A protein binding to this site on a PIN domain-containing protein from Candidatus Curtissbacteria had to satisfy several kinds of chemistry at once. Exposed leucines and isoleucines lay among lysines, a cluster of acids, and a stretch rich in glycine and serine that offered little but backbone and hydroxyls. Covering the nonpolar parts risked stripping water from their polar neighbours.

Target sequence: MLAFIDASVILAALGSKSGGSSQVLKLIKKRKFDGVTSQAVIEEVSRNAHKIKIAESEVSRLISISSLKVISAPASEEVEEYLDITAAKDAHVVASAIQSKAKVVITLDKKHLLSGKIKGLGILTPGEFLKNL

Starting binder, a 75-residue minibinder: SKEEIERKEKELEENLKDLDDDDWDLIQFYMIRFLESLGIDGMEAEDLISDYQEKNPNVTKESLLEFVKEVVKNM

Folding the sequences together gives this model.
Amino acid sequence: MLAFIDASVILAALGSKSGGSSQVLKLIKKRKFDGVTSQAVIEEVSRNAHKIKIAESEVSRLISISSLKVISAPASEEVEEYLDITAAKDAHVVASAIQSKAKVVITLDKKHLLSGKIKGLGILTPGEFLKNL
Amino acid sequence: SKEEIERKEKELEENLKDLDDDDWDLIQFYMIRFLESLGIDGMEAEDLISDYQEKNPNVTKESLLEFVKEVVKNM
């Protein structure tokens, strides 16, 4: 099973080693399931980490040790397809999740992604995902 | 202790003061760390915040702050 990991989860994992977000990343490292994120998500994490004085090298290290697959940011045409059903700032997440054929997006910010449900794509928090694993 | 709780609340408020709705991932980051720093398990802290947002779609930085303070008050 392939899960797409959004920026909120990566950022939370940088701040808490014992949370559900960190546990999701640990399970991907252990290959209990496959994880994917995009370069757009990594850039978003880096901008947010900078604001709380977490070095970009710590972000890169977390991504590397987690064994997350990193795909290219989606083309603007692909993002535009989802502007009607997600917040504009989060449409890239949905586009990338579909492009990678992920079955679920794991996020701490469901309300921005829930404005429109997408068939065949689950949207779960780390806690919800872990309960069903 | 109550003195430790008040100190952690002041630290949280200071960290949040320059953040707005565009910084929601950072707001959540600080809320999770606040709860964890006062002894709430990290898994539970994430779940409490996620469940609050699910039940309260109009959540703001201020309402989430009040919620986490109430969680700690009732520990």

All structures and outcomes here were predicted by a model, and none was checked by experiment. Each variant was made from the best design so far, called the parent, and compared with it. Swaps always refer to the binder.

## Variant 1: Leu26Phe

Leu26, in the binder's second helix, rested against target Asn48, Lys51 and Ile52. Its swap to phenylalanine was expected to enhance affinity, and this variant became the parent. The ring kept all three partners and reached target Leu11. Fuller nonpolar coverage may have helped, as may new hydrogen bonds from binder Asn15 and Tyr30.

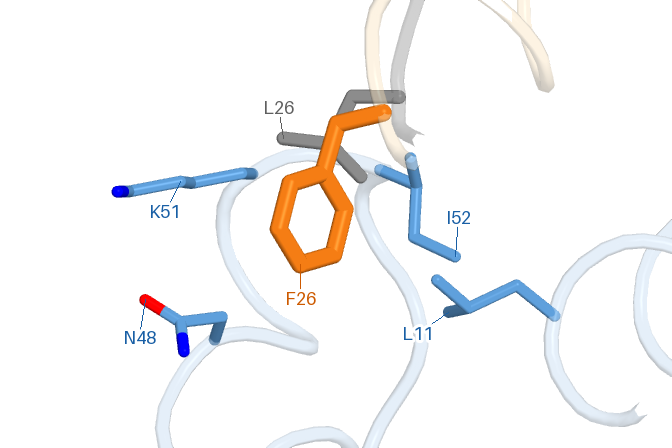
Leu26Phe among target Leu11, Asn48, Lys51 and Ile52, with the old side chain gray, the new one orange and target residues blue. Each close-up shows one of several predicted models, with close polar atoms joined by dashes; some don't hold up in repeat predictions, and the text doesn't count them.

## Variant 2: Phe29Tyr and Tyr30Ile

In the same helix, Phe29 touched target Leu11, Gly15 and Ile52, while Tyr30 lay on Ile52 and hydrogen-bonded to the Lys51 backbone. The double swap was far inferior by the score. Tyr29 kept those partners, but Ile30 found no lasting contact. Either that loss or a hydroxyl in nonpolar surroundings could have been responsible.

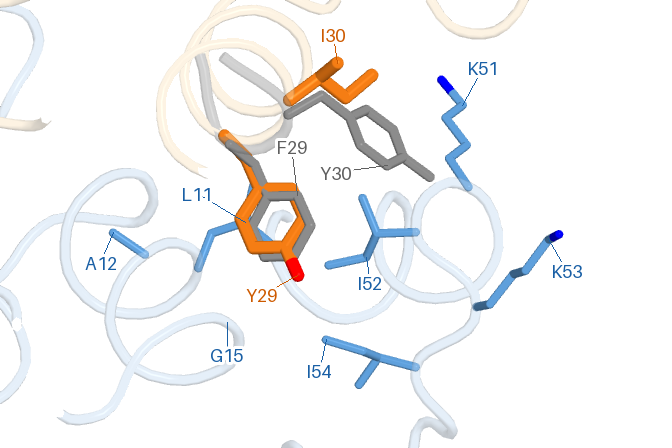
Phe29Tyr and Tyr30Ile near target Leu11, Gly15, Lys51 and Ile52.

## Variant 3: Glu36Lys and Glu46Gln

Binder Glu36 hydrogen-bonded to target Ser16 and Ser18. Glu46, in the third helix, bonded to the backbone of target Gly20 and Ser21 and to the Ser21 side chain. With both acids replaced, binding was much less likely, by the model, and no reliable complex emerged. Backbone NH groups suit a carboxylate, which glutamine may have imitated poorly, though the swaps were not separated.

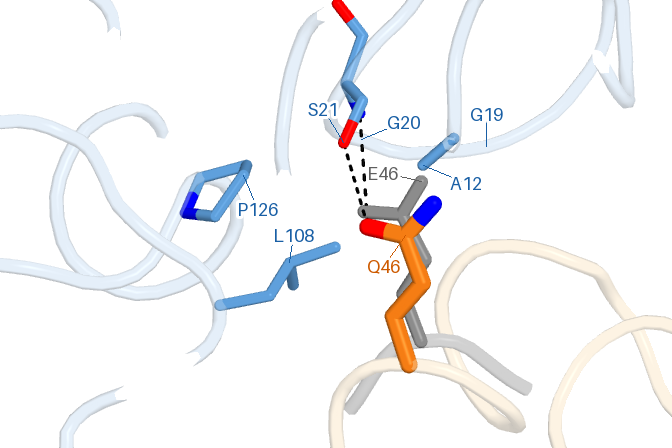
Glu46Gln beside target Gly19, Gly20 and Ser21.

## Variant 4: Gln53Gly and Pro57Asp

Gln53, in the third helix, hydrogen-bonded to the backbone of target Leu108, and loop residue Pro57 grazed target Lys111. Together the swaps were expected to reduce affinity. Asp57 formed a salt bridge with Lys111, but glycine lost the hydrogen bond and may have loosened the helix.

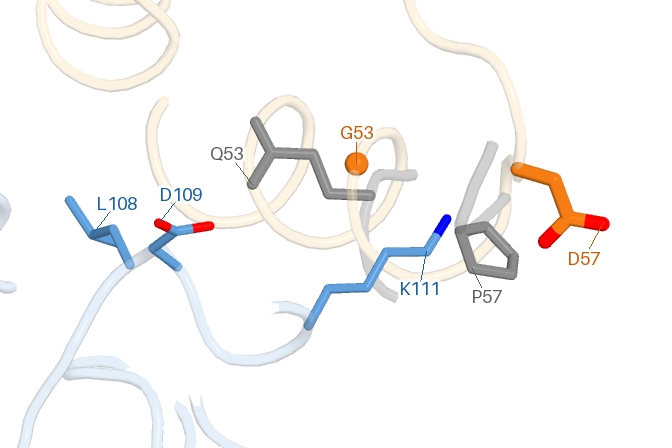
Gln53Gly and Pro57Asp near target Leu108 and Lys111.

## Variant 5: Phe29Met

This swap alone replaced the ring lying against target Leu11, Gly15 and Ile52. Predicted affinity fell sharply. Methionine no longer reached Leu11, and two hydrogen bonds elsewhere disappeared, suggesting that a flexible chain could not brace the interface as phenylalanine had.

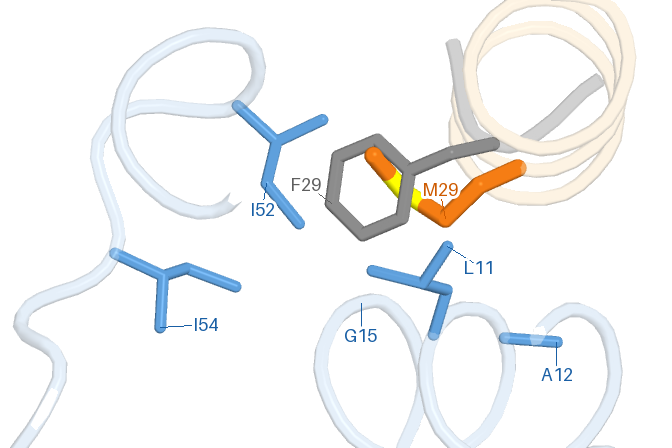
Phe29Met with target Leu11, Gly15 and Ile52.

## Variant 6: Gln53Phe

An aromatic ring replaced the binder amide that bonded to the target's Leu108 backbone. By the score, the result was greatly inferior. Phe53 settled against target His112, which apparently could not repay the lost hydrogen bond and the packing lost elsewhere.

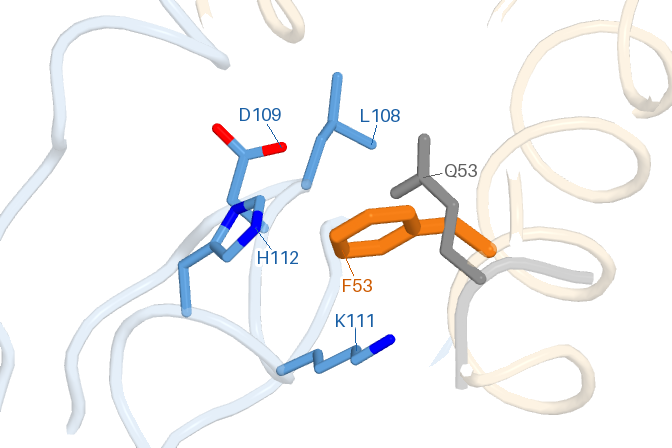
Gln53Phe near target Leu108 and His112.

## Variant 7: Phe26Leu and Glu46Phe

Phe26, on the target's Leu11 and Ile52 patch, reverted to leucine, while Glu46 at target Gly20 and Ser21 became phenylalanine. The variant was far less likely to bind, by the model, which could not place it with confidence. The starting binder had docked with Leu26, so suspicion fell on Phe46, which could not replace the acid's hydrogen bonds.

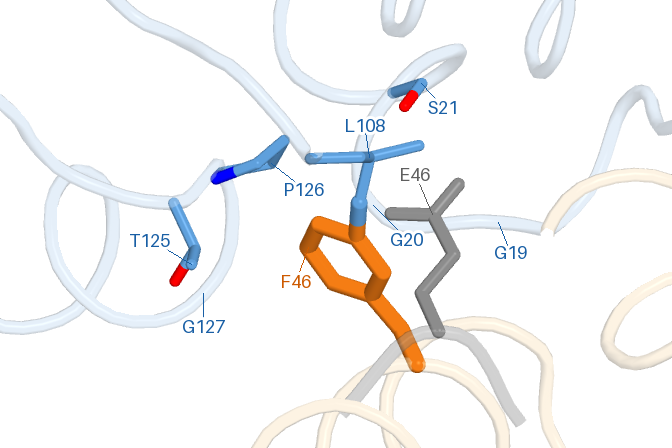
Glu46Phe beside target Gly19, Gly20, Ser21 and Leu108.

## Variant 8: Asp18Lys and Gln28Leu

Binder Asp18, in a loop, had no persistent target contact. Gln28, in the second helix, touched target Leu108 and hydrogen-bonded to its backbone. The pair was expected to enhance affinity and became the new parent. Leu28 covered target Leu108 and Asp109, Lys18 stayed out of contact, and binder Asp21 gained a salt bridge to target Lys111. Better nonpolar packing was a plausible cause, but neither swap was tried alone.

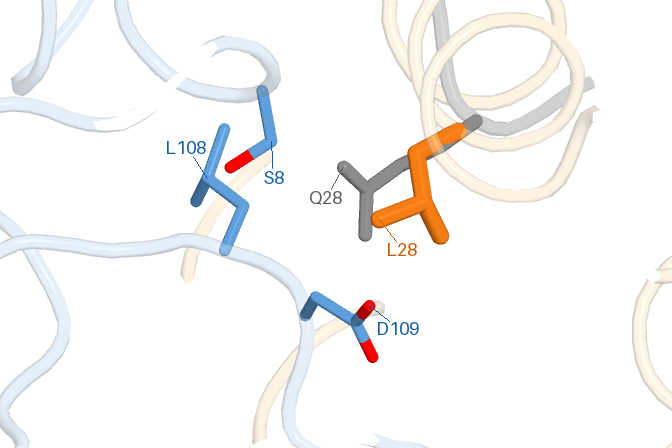
Gln28Leu with target Ser8, Leu108 and Asp109.

## Variant 9: Leu28Ile and Ser50Ala

Leu28 lay against target Leu108 and Asp109, and third-helix Ser50 against target Thr125. Swapping both left predicted affinity essentially unchanged, so the parent stayed. Isoleucine kept both partners and alanine only brushed the target, suggesting that neither leucine's exact shape nor the serine hydroxyl was essential.

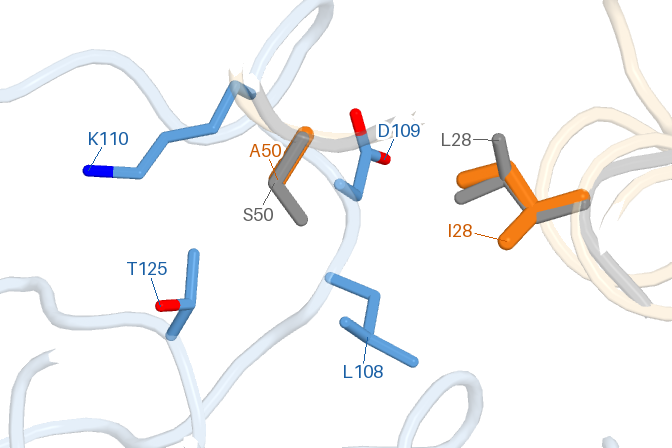
Leu28Ile and Ser50Ala near target Leu108, Asp109 and Thr125.

## Variant 10: Asp47Tyr and Ser50Ala

Binder Asp47 skimmed target Gly127, one helical turn from Ser50 on target Thr125. This pair was level with the parent by the score. Tyr47 found no stable partner and Ala50 shifted to target Lys110, as might be expected of a tolerant rim.

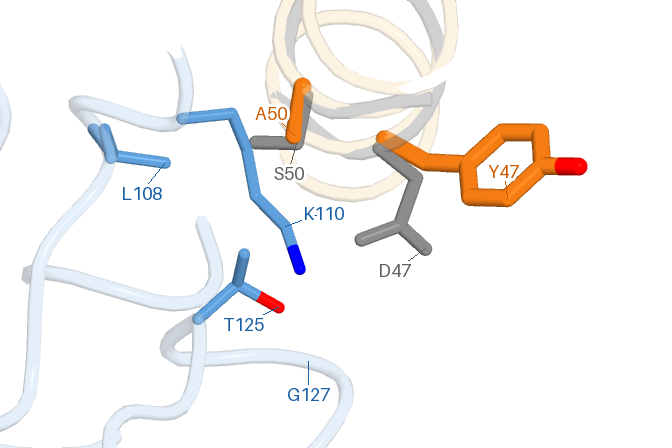
Asp47Tyr and Ser50Ala near target Lys110, Thr125 and Gly127.

## Variant 11: Asp23Glu and Leu28Val

Loop residue Asp23 formed a salt bridge with target Lys51, and Leu28 covered target Leu108 and Asp109. The swaps made binding less likely, by the model. Glu23 preserved the bridge, whereas Val28 scarcely reached Leu108, so the shorter side chain seemed the likelier cause.

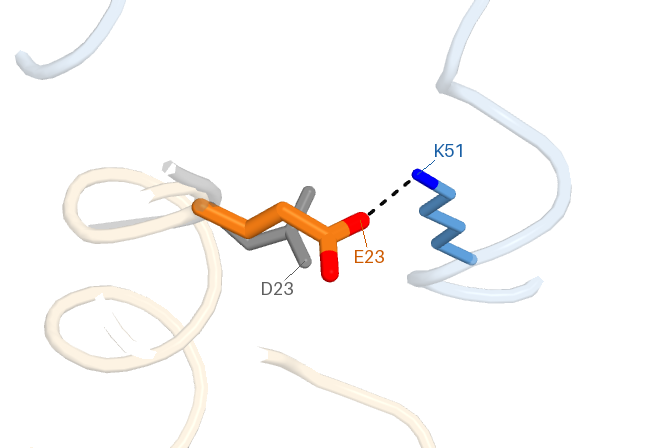
Asp23Glu beside target Lys51.

## Variant 12: Asp25Asn and Gln53Glu

Binder Asp25 touched target Ser8, close to the like charges of Asp6, Glu44 and Asp109. Gln53 by now bonded to the backbone of target Leu108, Lys110 and Lys111. The variant proved inferior by the score. Asn25 removed one source of repulsion, but Glu53 added another near Asp109 and lost the backbone bonds, probably because a carboxylate cannot donate to carbonyls.

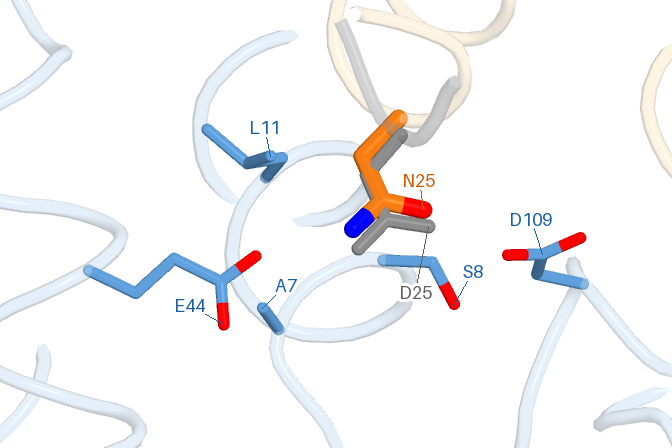
Asp25Asn near target Ser8, Leu11, Glu44 and Asp109.

## Variant 13: Asp25Asn

Here only the binder aspartate facing the target's acid cluster was swapped. It was about as likely to bind as the parent, by the model. Asn25 hydrogen-bonded to target Glu44, and the contacts did not explain why this brought no gain. The result pointed to Gln53Glu as the previous variant's liability.

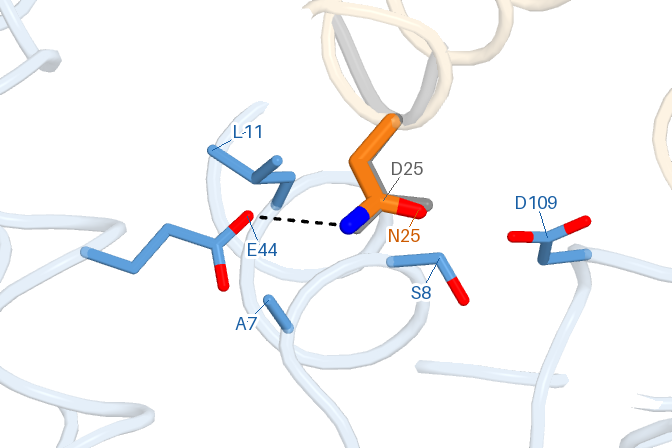
Asp25Asn with target Ser8, Glu44 and Asp109.

## Variant 14: Asn15Arg and Glu46Lys

Asn15, in the binder's first helix, hydrogen-bonded to target Lys53, while Glu46 engaged target Gly20 and Ser21. These swaps were expected to reduce affinity severely, and no dependable binding geometry was found. Either cation could have been unwelcome, one beside a lysine and the other facing backbone NH groups.

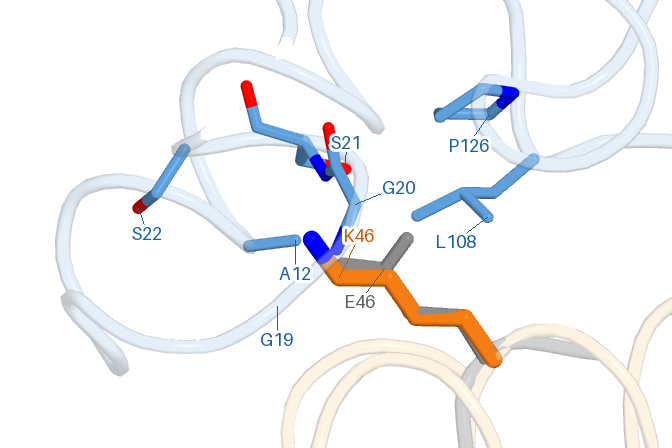
Glu46Lys, with the variant laid onto the earlier design's pose, near target Gly19, Gly20 and Ser21.

## Variant 15: Ile32Leu and Glu46Arg

Binder Ile32 lightly touched target Ala12 and Leu108, and Glu46 held its bonds to target Gly20 and Ser21. The variant was far inferior by the score, and its placement was uncertain. Since Ile32Leu was conservative, reversing the charge at 46 probably did the damage.

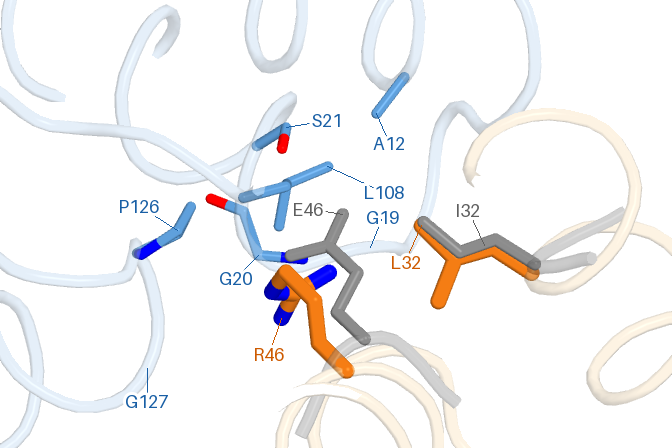
Glu46Arg and Ile32Leu near target Ala12, Gly20, Ser21 and Leu108.

## Variant 16: Met43Val

Met43, in the third helix, leaned on target Gly20 and Leu130. Valine made no appreciable difference to predicted affinity. It touched target Gly19 instead, implying that the methionine's reach mattered little.

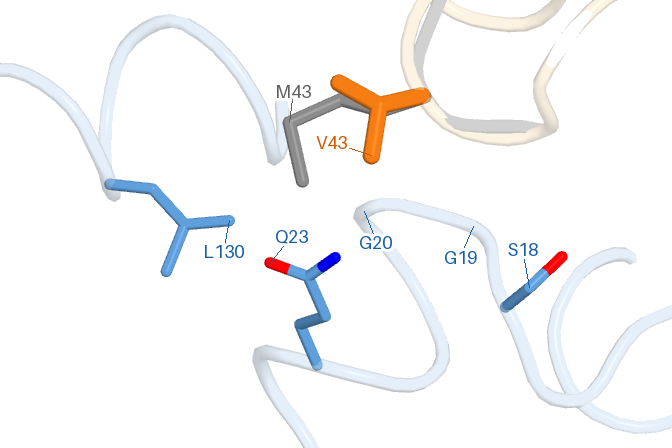
Met43Val near target Gly19, Gly20 and Leu130.

## Variant 17: Phe26Val and Val59Ala

Phe26 spanned target Leu11, Asn48, Lys51 and Ile52, and loop residue Val59 met target Lys111 through packing and a backbone hydrogen bond. Shrinking both roughly matched the parent by the score. Val26 lost Leu11 and Ile52, while Ala59 kept only the hydrogen bond. A restored salt bridge from binder Glu54 to target Lys110 may have compensated, but the ring was evidently dispensable here.

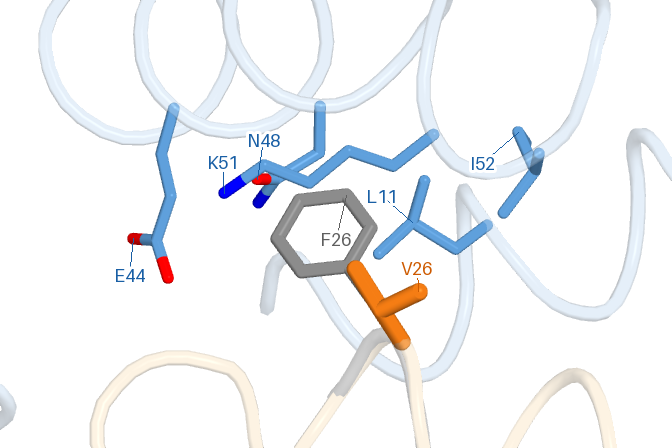
Phe26Val among target Leu11, Asn48, Lys51 and Ile52.

## Variant 18: Arg33Tyr and Glu36Arg

In the second helix, Arg33 hydrogen-bonded to the backbone of target Gly15, and Glu36 to target Ser16. The swaps left binding about equally likely, by the model. Tyr33 hardly met Gly15, while Arg36 bonded to Ser16 and Ser18. Serines can partner either charge, and this tolerance further implicated Glu46Gln in variant 3.

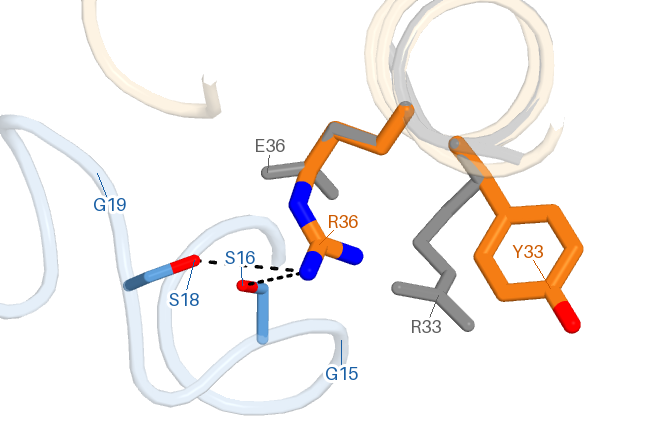
Arg33Tyr and Glu36Arg near target Gly15, Ser16 and Ser18.

## The final design and what the predictions favored

The best design was variant 8, carrying Asp18Lys, Leu26Phe and Gln28Leu. It was far superior to the start by the score, with a confidently modelled interface.

Final sequence: SKEEIERKEKELEENLKKLDDDDWDFILFYMIRFLESLGIDGMEAEDLISDYQEKNPNVTKESLLEFVKEVVKNM

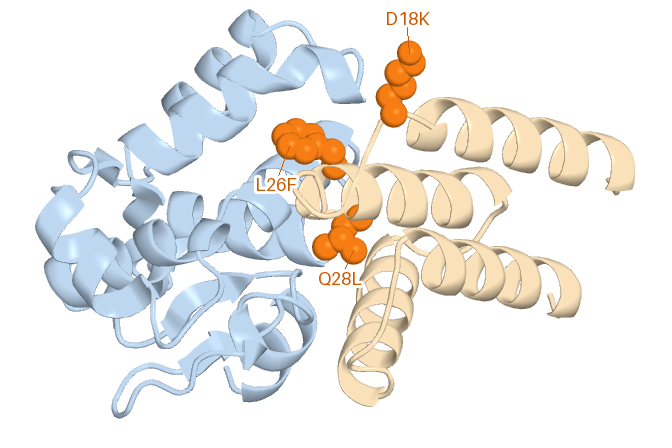
The final complex, with the target pale blue, the binder pale orange and side chains that differ from the start as orange spheres.

The predictions favored a nonpolar centre held by precise polar contacts. On the binder, that meant phenylalanine at 29 against target Leu11, Gly15 and Ile52, probably supported by Tyr30, and leucine or isoleucine at 28 over target Leu108. Phenylalanine outdid leucine at 26, although valine was tolerated alongside another swap. Glutamine suited position 53, facing the backbone from target Leu108 to Lys111. Glutamate at 46, facing target Gly20 and Ser21, appeared the most critical: every replacement, though always accompanied by a second swap, left no credible complex.

Binder positions 25, 33, 36, 43, 47 and 50 accepted some change without benefit. The predictions argued against removing the charge at 46, placing methionine at 29, shortening 28 to valine, or giving up the side-chain hydrogen-bond donor at 53.